The starting design is a 79-residue minibinder modelled against the P0 component of phenol hydroxylase from Campylobacterales.

Target sequence: MYELMPNEKKFVQIINIKEGGFVEFNFAVGEAVMNVELLLPYRAFIEFCQNNRVSFFTKEQENELLIDNKNWKYGLN

Starting binder sequence: GPSSSGSPTIHFEIKVDARFVNASGKNRQVPRDIRKTVRGEGVTSDDLLMSSADTRLVVRELTKELDEIFTRVEELKAQ

This is the structural model for those sequences.
């Protein structure tokens, strides 16, 4: 089995469960604001999450990401 | 022809648009060479039946791509 950066905590925030069995989610390494957006079939999503031993975002982490997104939107324009 | 019967092509996407504050305290965006959308596009949802071996292969390839991305991001954060 292949785990990404095994010394780092990894987190997932589900964005959408899409028609056709796809899961759209944010995948974070270390901190919630360091993330990428992924789209996977549900079978691959489950295995990916198991391999990486992910936790779901806490409410605090969700808020951190929301604030960070607003800061970048207004601070980069 | 010689199709991989029972081994459907898997659609996945990685969207990289990471932004961060580096060690010098400056707001940075991931450089253009890694801020692209990576897609492992295949067939439509009709081909979402996956064997365990195919699922494992896709997850492994995705993980390799993510490892390269996050490794580079960590280097940039340290600048």
């Amino acid at each position: 089995m292949y785990e990404l950066m095994p010394n780092e905590k990894k987190f997932v925030q589900i964005i959408n469960i899409k028609e056709g069995g796809f899961v759209e989610f944010n995948f974070a390494v270390g901190e919630a604001v360091m993330n990428v957006e992924l789209l996977l079939p549900y079978r691959a999503f489950i295995e990916f999450c198991q391999n990486n031993r992910v936790s779901f975002f806490t409410k605090e982490q969700e808020n951190e990401l929301l604030i960070d997104n607003k800061n970048w939107k207004y601070g980069l324009n | 022809g010689p199709s991989s019967s029972g081994s459907p092509t898997i659609h996945f996407e990685i969207k990289v648009d990471a932004r961060f504050v580096n060690a010098s305290g400056k707001n940075r965006q991931v450089p253009r060479d890694i801020r692209k959308t990576v897609r492992g596009e295949g067939v439509t949802s009709d081909d979402l039946l996956m064997s365990s071996a195919d699922t494992r292969l896709v997850v492994r390839e995705l993980t390799k791509e993510l490892d390269e991305i996050f490794t580079r991001v960590e280097e940039l954060k340290a600048q």

The binder's first strand runs alongside a target strand, with E13 and K15 making backbone hydrogen bonds to target L39 and E37. Its helix lays L62, L66 and F70 across a hydrophobic surface that includes target L4, F27, L38 and F48, while a loop reaches toward target G20, P41 and R43. Residues belong to the binder unless identified as the target's. Both structures and binding outcomes are computational estimates, and none has been measured. Each round modifies the incumbent, the best design so far, and is judged against it.

Round 1 combines M to Y at position 50 with L to Y at position 62, and the modelled interaction gets weaker. Loop residue 50 exchanges packing against target P41 for a backbone hydrogen bond to target R43. On the helix, Y62 hydrogen-bonds to the backbone of target L39 but leaves target F48, and E13 loses its pairing with target L39. Disturbed strand pairing may be responsible, though neither substitution is isolated.

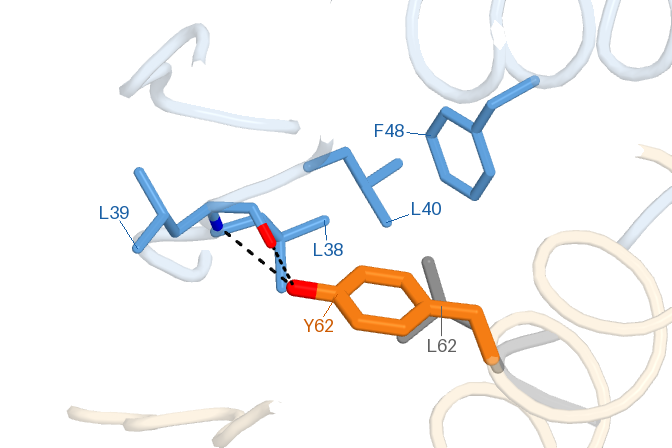
L to Y at position 62, with the old side chain gray, the new one orange and target L38, L39, L40 and F48 blue. Here and below, any dashes link polar atoms that lie close in one sampled model; only those that persist from model to model count as bonds in the text.

Round 2, R to F at position 19, leaves predicted binding about the same. The arginine on the first strand rests against target W72, whereas phenylalanine only grazes that region. This packing alone seems to contribute little.

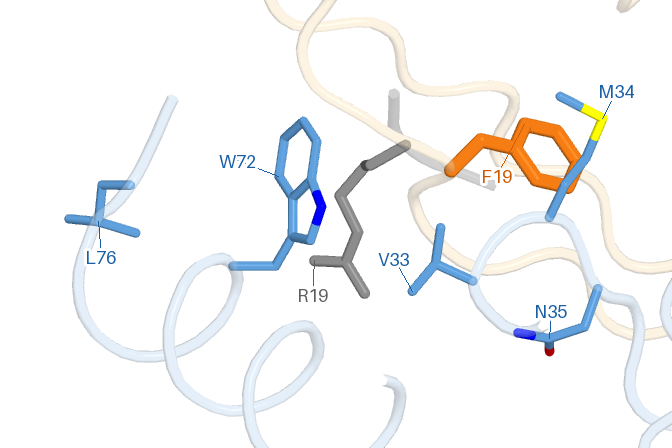
R to F at position 19, near target M34, N35 and W72.

In round 3, E to D at position 68 makes no appreciable difference in silico. Neither acidic side chain keeps hold of the target from this helix position.

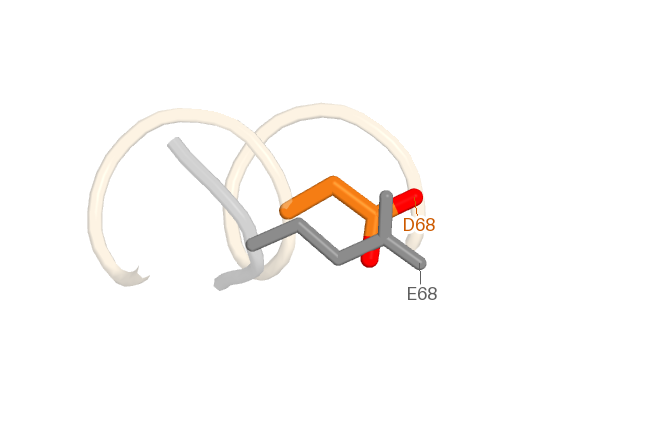
E to D at position 68, with no target residue close enough to show.

Round 4 substitutes R to Y at position 28, and the modelled interaction holds steady. This second-strand residue gives up only a glancing contact with target W72.

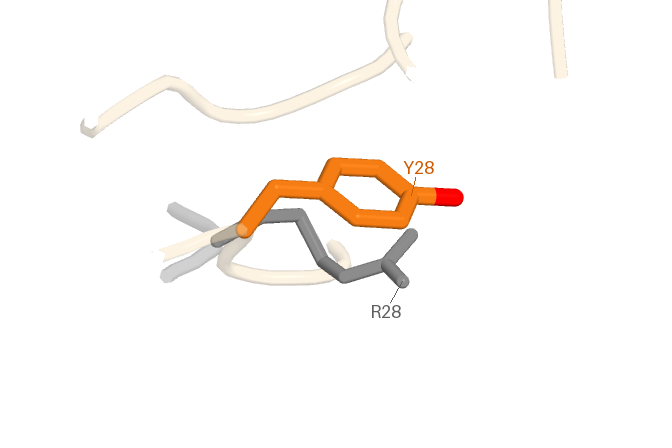
R to Y at position 28, with no target residue within drawing range.

Round 5 pairs T to S at position 63 with K to S at position 64, with little predicted effect. S63 still meets target Y2 and L4, suggesting that the threonine methyl is dispensable, and its helix neighbour K64 has only a marginal contact to lose.

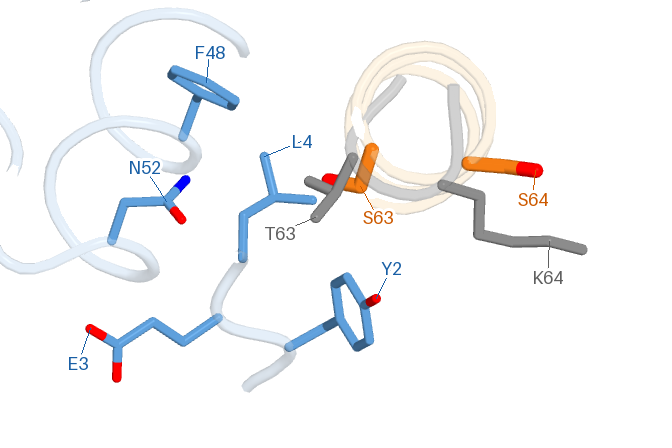
T to S at position 63 and K to S at position 64, beside target Y2, L4 and F48.

Round 6 makes F to L at position 20 and N to L at position 27, and the variant matches the incumbent in silico. L20 preserves hydrophobic contact with target M34. L27 lets go of target W72, but N22 takes up packing there, perhaps compensating. The starting design remains the incumbent.

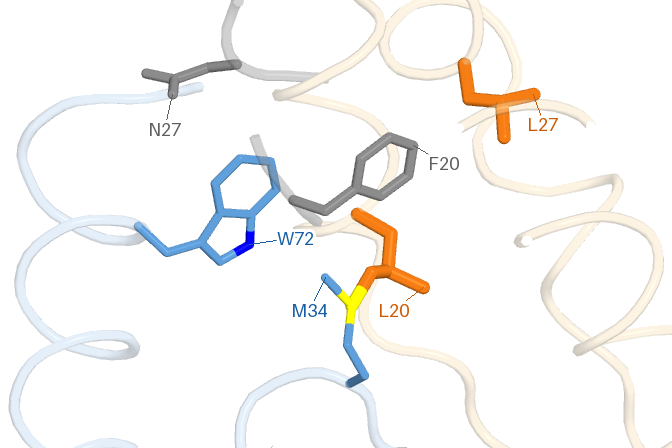
F to L at position 20 and N to L at position 27, with target M34 and W72.

Round 7, N to R at position 27 with D to Y at position 33, is predicted to boost binding. From the second strand, the longer R27 reaches both W72 and N77 of the target, and R19 gains packing against target N69. Position 33 has no stable target contact before or after. The contacts point toward the arginine, but the two effects cannot be separated, and both substitutions are carried forward.

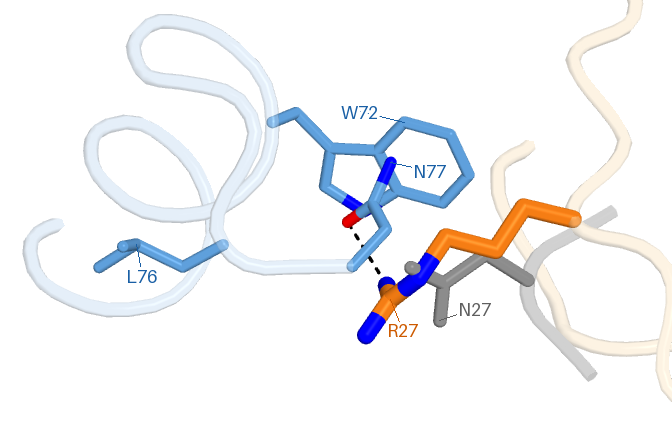
N to R at position 27, beside target W72, L76 and N77.

In round 8, L to F at position 48 leaves the modelled interaction essentially unchanged. Leucine skims target R43, while the ring settles against target G21. This new loop contact brings no evident advantage, so leucine stays.

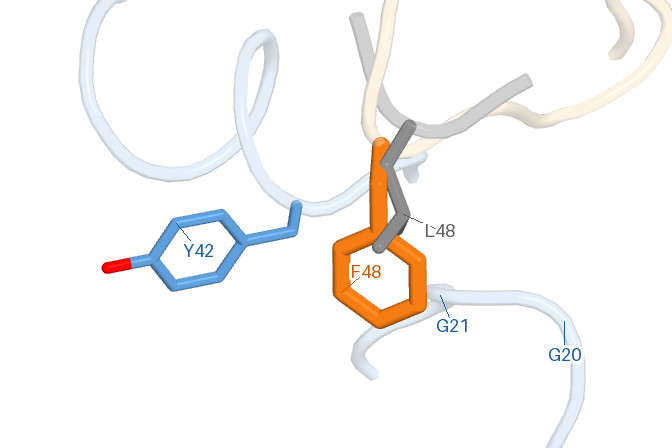
L to F at position 48, near target G20, G21 and Y42.

Round 9 introduces D to P at position 47, and the modelled interaction gets stronger. Aspartate makes no lasting contact, but proline nestles against target G20, G21, F22 and P41, and its backbone hydrogen-bonds to that of target R43. M50 also gains packing against target R43. Proline's nonpolar ring plausibly suits this uncharged patch while its restricted backbone steadies the loop. P47 joins the incumbent.

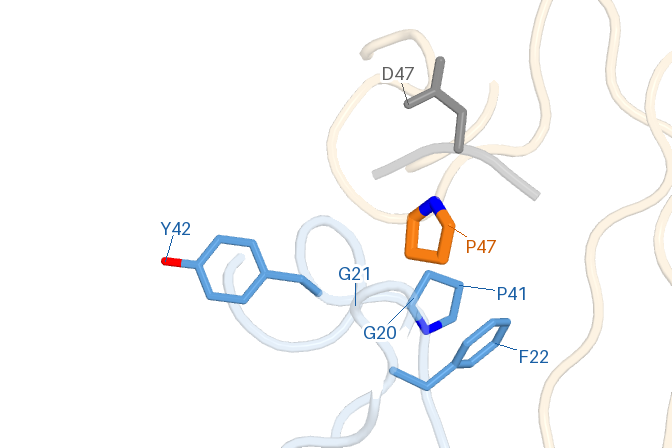
D to P at position 47, with the old binder overlaid on the new pose beside target G20, G21, F22 and P41.

Round 10, H to S at position 11, is neutral in silico. Histidine lies against target F22, which the shorter serine scarcely reaches, so this strand contact appears expendable.

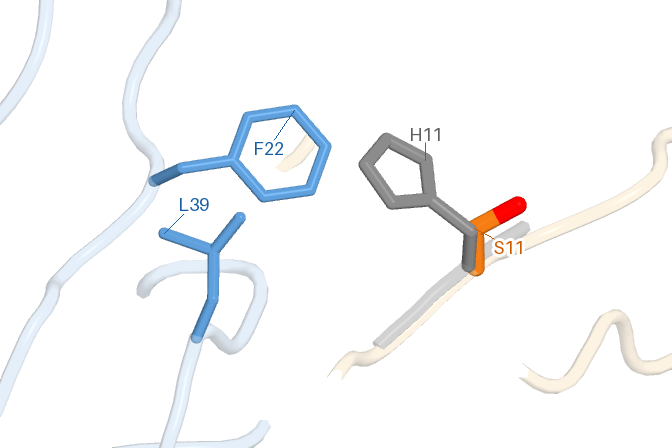
H to S at position 11, near target F22 and L39.

Round 11 tests K to F at position 15, and predicted binding hardly moves. Both residues lean on target E37 and keep the backbone hydrogen bond to it, consistent with a position that works mainly through its main chain.

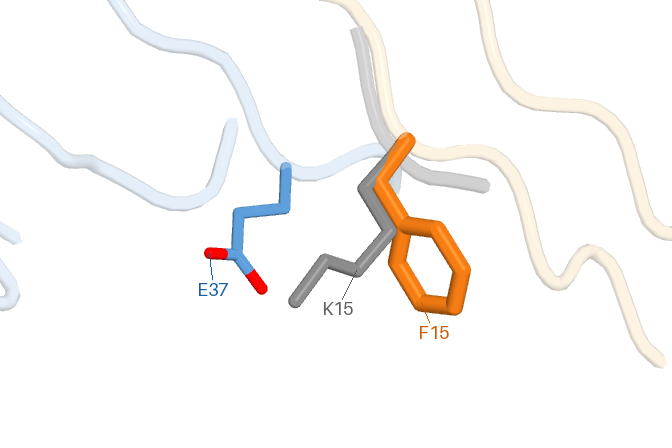
K to F at position 15, next to target E37.

Round 12, T to F at position 55, underperforms the incumbent in silico. Either helix residue contacts target R43, A44 and E47, but the neighbouring loop suffers. P47 loses target G20 and its backbone bond to target R43, and M50 also loses its packing on that arginine. The bulky ring probably crowds the loop out of place.

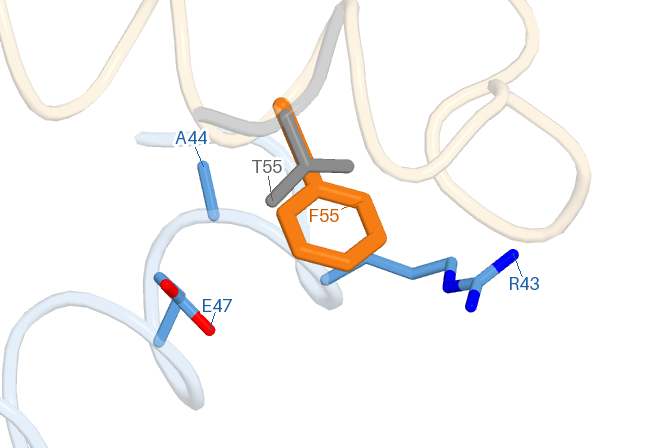
T to F at position 55, facing target R43, A44 and E47.

With V to I at position 59 in round 13, the modelled interaction stays level. Isoleucine retains target A44, E47 and F48 and adds target Y2, but T55, V58 and L62 each shed packing, which may offset the gain.

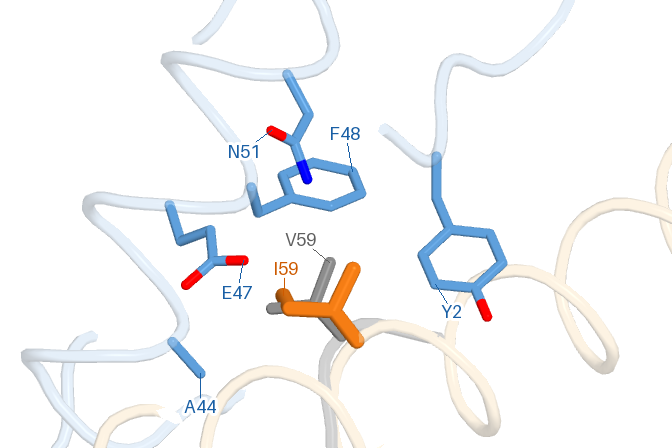
V to I at position 59, among target Y2, A44, E47 and F48.

Round 14 makes L to M at position 48, without a notable shift in predicted binding. In the proline-containing loop, leucine sits against target G21 and Y42, and the similarly hydrophobic methionine does likewise.

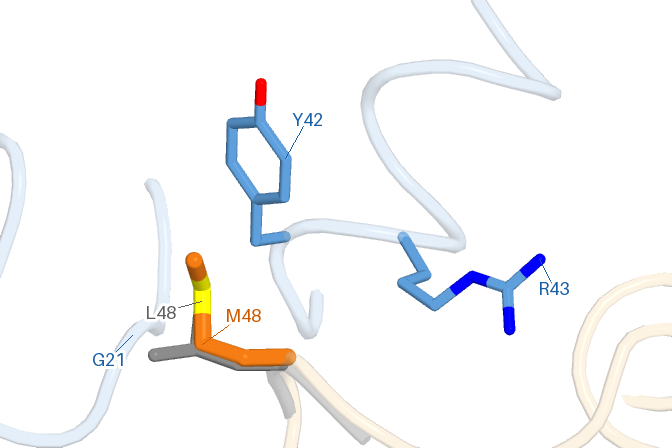
L to M at position 48, beside target G21, Y42 and R43.

Round 15 couples R to E at position 19 with F to V at position 20 and is predicted to diminish binding sharply. In this incumbent, R19 forms a salt bridge with target D68, hydrogen-bonds to target N69 and lies against target W72, which F20 also brushes. Neither replacement engages the target. Since phenylalanine at position 19 is tolerated in round 2, albeit in an earlier design, repulsion between glutamate and target D68 may matter more than losing arginine. Valine could share the cost.

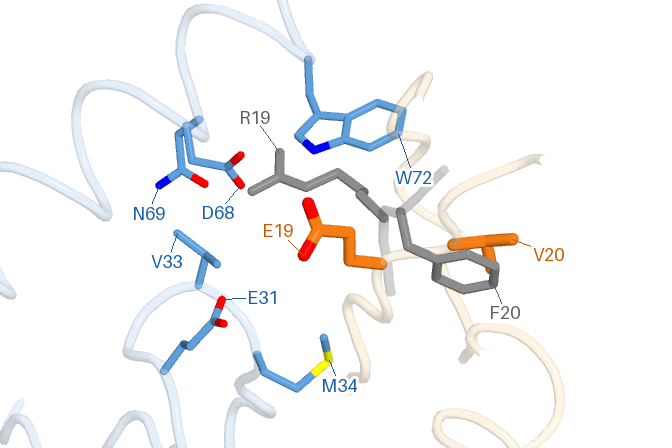
R to E at position 19 and F to V at position 20, near target M34, D68, N69 and W72.

In round 16, D to I at position 67 performs on a par with the incumbent in silico. Both side chains touch target L4 from the helix, and a more hydrophobic partner there offers no apparent benefit.

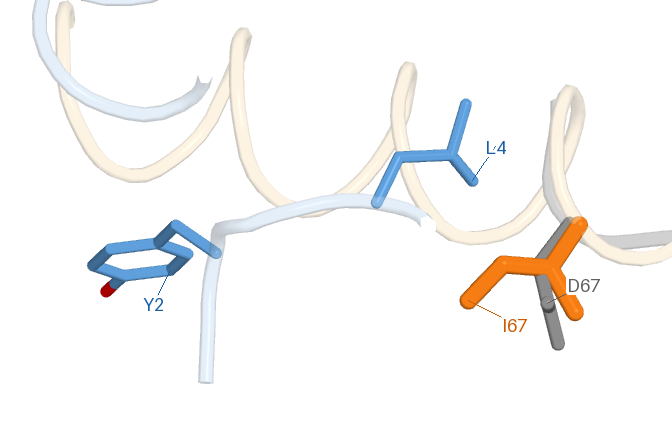
D to I at position 67, beside target Y2 and L4.

Round 17 combines L to Y at position 62 with L to A at position 66, and the modelled interaction gets much weaker. Y62 again loses target F48. L66 fits among target L4, F27, L38 and F48, whereas alanine only just reaches the first of these. M50 and S52 also lose contacts with target R43. Hollowing out the hydrophobic centre is a likely cause, although the alanine is never tested alone.

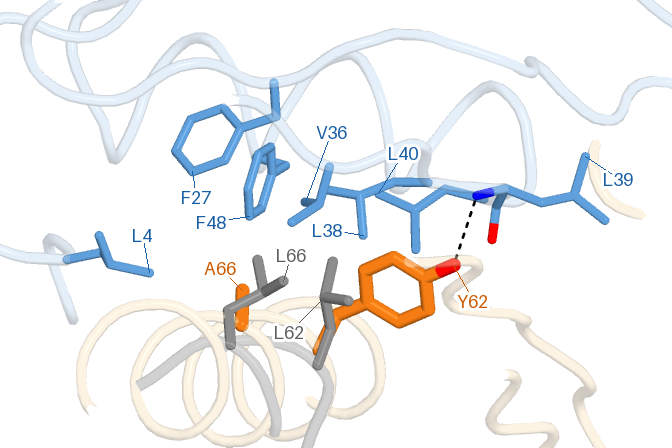
L to Y at position 62 and L to A at position 66, against target L4, F27, L38, L40 and F48.

Round 18, A to I at position 18, outperforms the incumbent in silico. Alanine has no consistent target contact, while isoleucine extends from the first strand onto target M34 and V36. I14 gains contact with target V36, as do F20 and K77 with target M34. The branched side chain, well suited to a strand, seems to fill unused hydrophobic space, and it is retained.

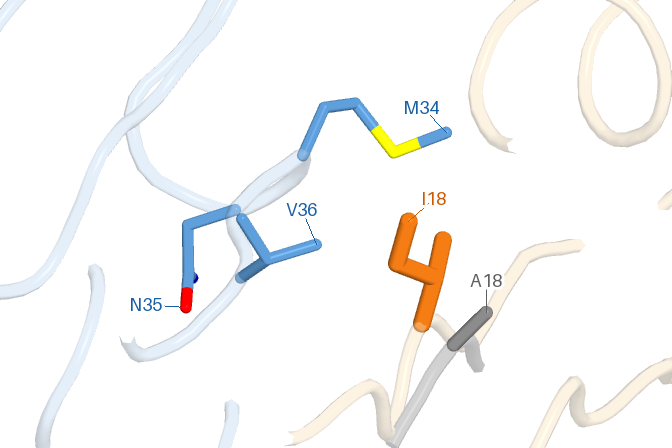
A to I at position 18, beside target M34, N35 and V36.

The best design overall carries A to I at position 18, N to R at position 27, D to Y at position 33 and D to P at position 47. It far outperforms the starting design in silico, and its interface is predicted with confidence.

Final binder sequence: GPSSSGSPTIHFEIKVDIRFVNASGKRRQVPRYIRKTVRGEGVTSDPLLMSSADTRLVVRELTKELDEIFTRVEELKAQ

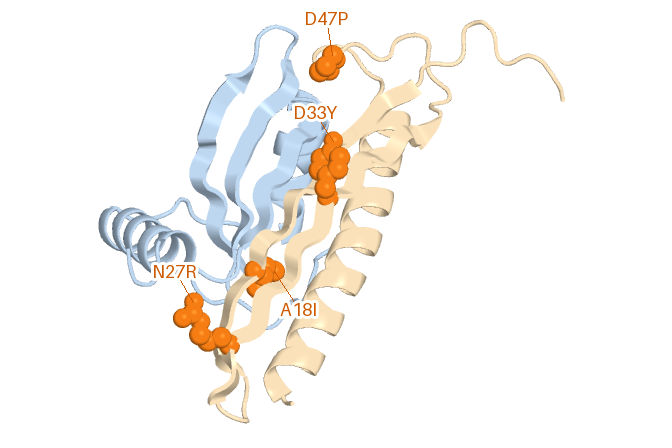
The whole final complex, with the target pale blue, the binder pale orange and side chains that differ from the start as orange spheres.

The predictions favor a binder that pairs its backbone with target E37 and L39 through positions 15 and 13, and covers the adjoining hydrophobic surface with well-fitted nonpolar side chains. These include I14, V16 and I18 on the strand and L62, L66 and F70 on the helix, although the roles of positions 14, 16 and 70 rest on contacts alone. At one end, the models prefer proline at position 47 against target G20 to F22, with a compact residue such as threonine at position 55. At the other, they support arginines at positions 19 and 27 around target D68 and W72, with the caveat that this evidence comes from paired substitutions.

Positions 11, 15, 48, 59, 63 and 67 tolerate the alternatives tried without predicted gain. The predictions argue against a bulky ring at position 55 and, from combined substitutions, against tyrosine at 62, alanine at 66, and an acidic residue at 19 alongside valine at 20.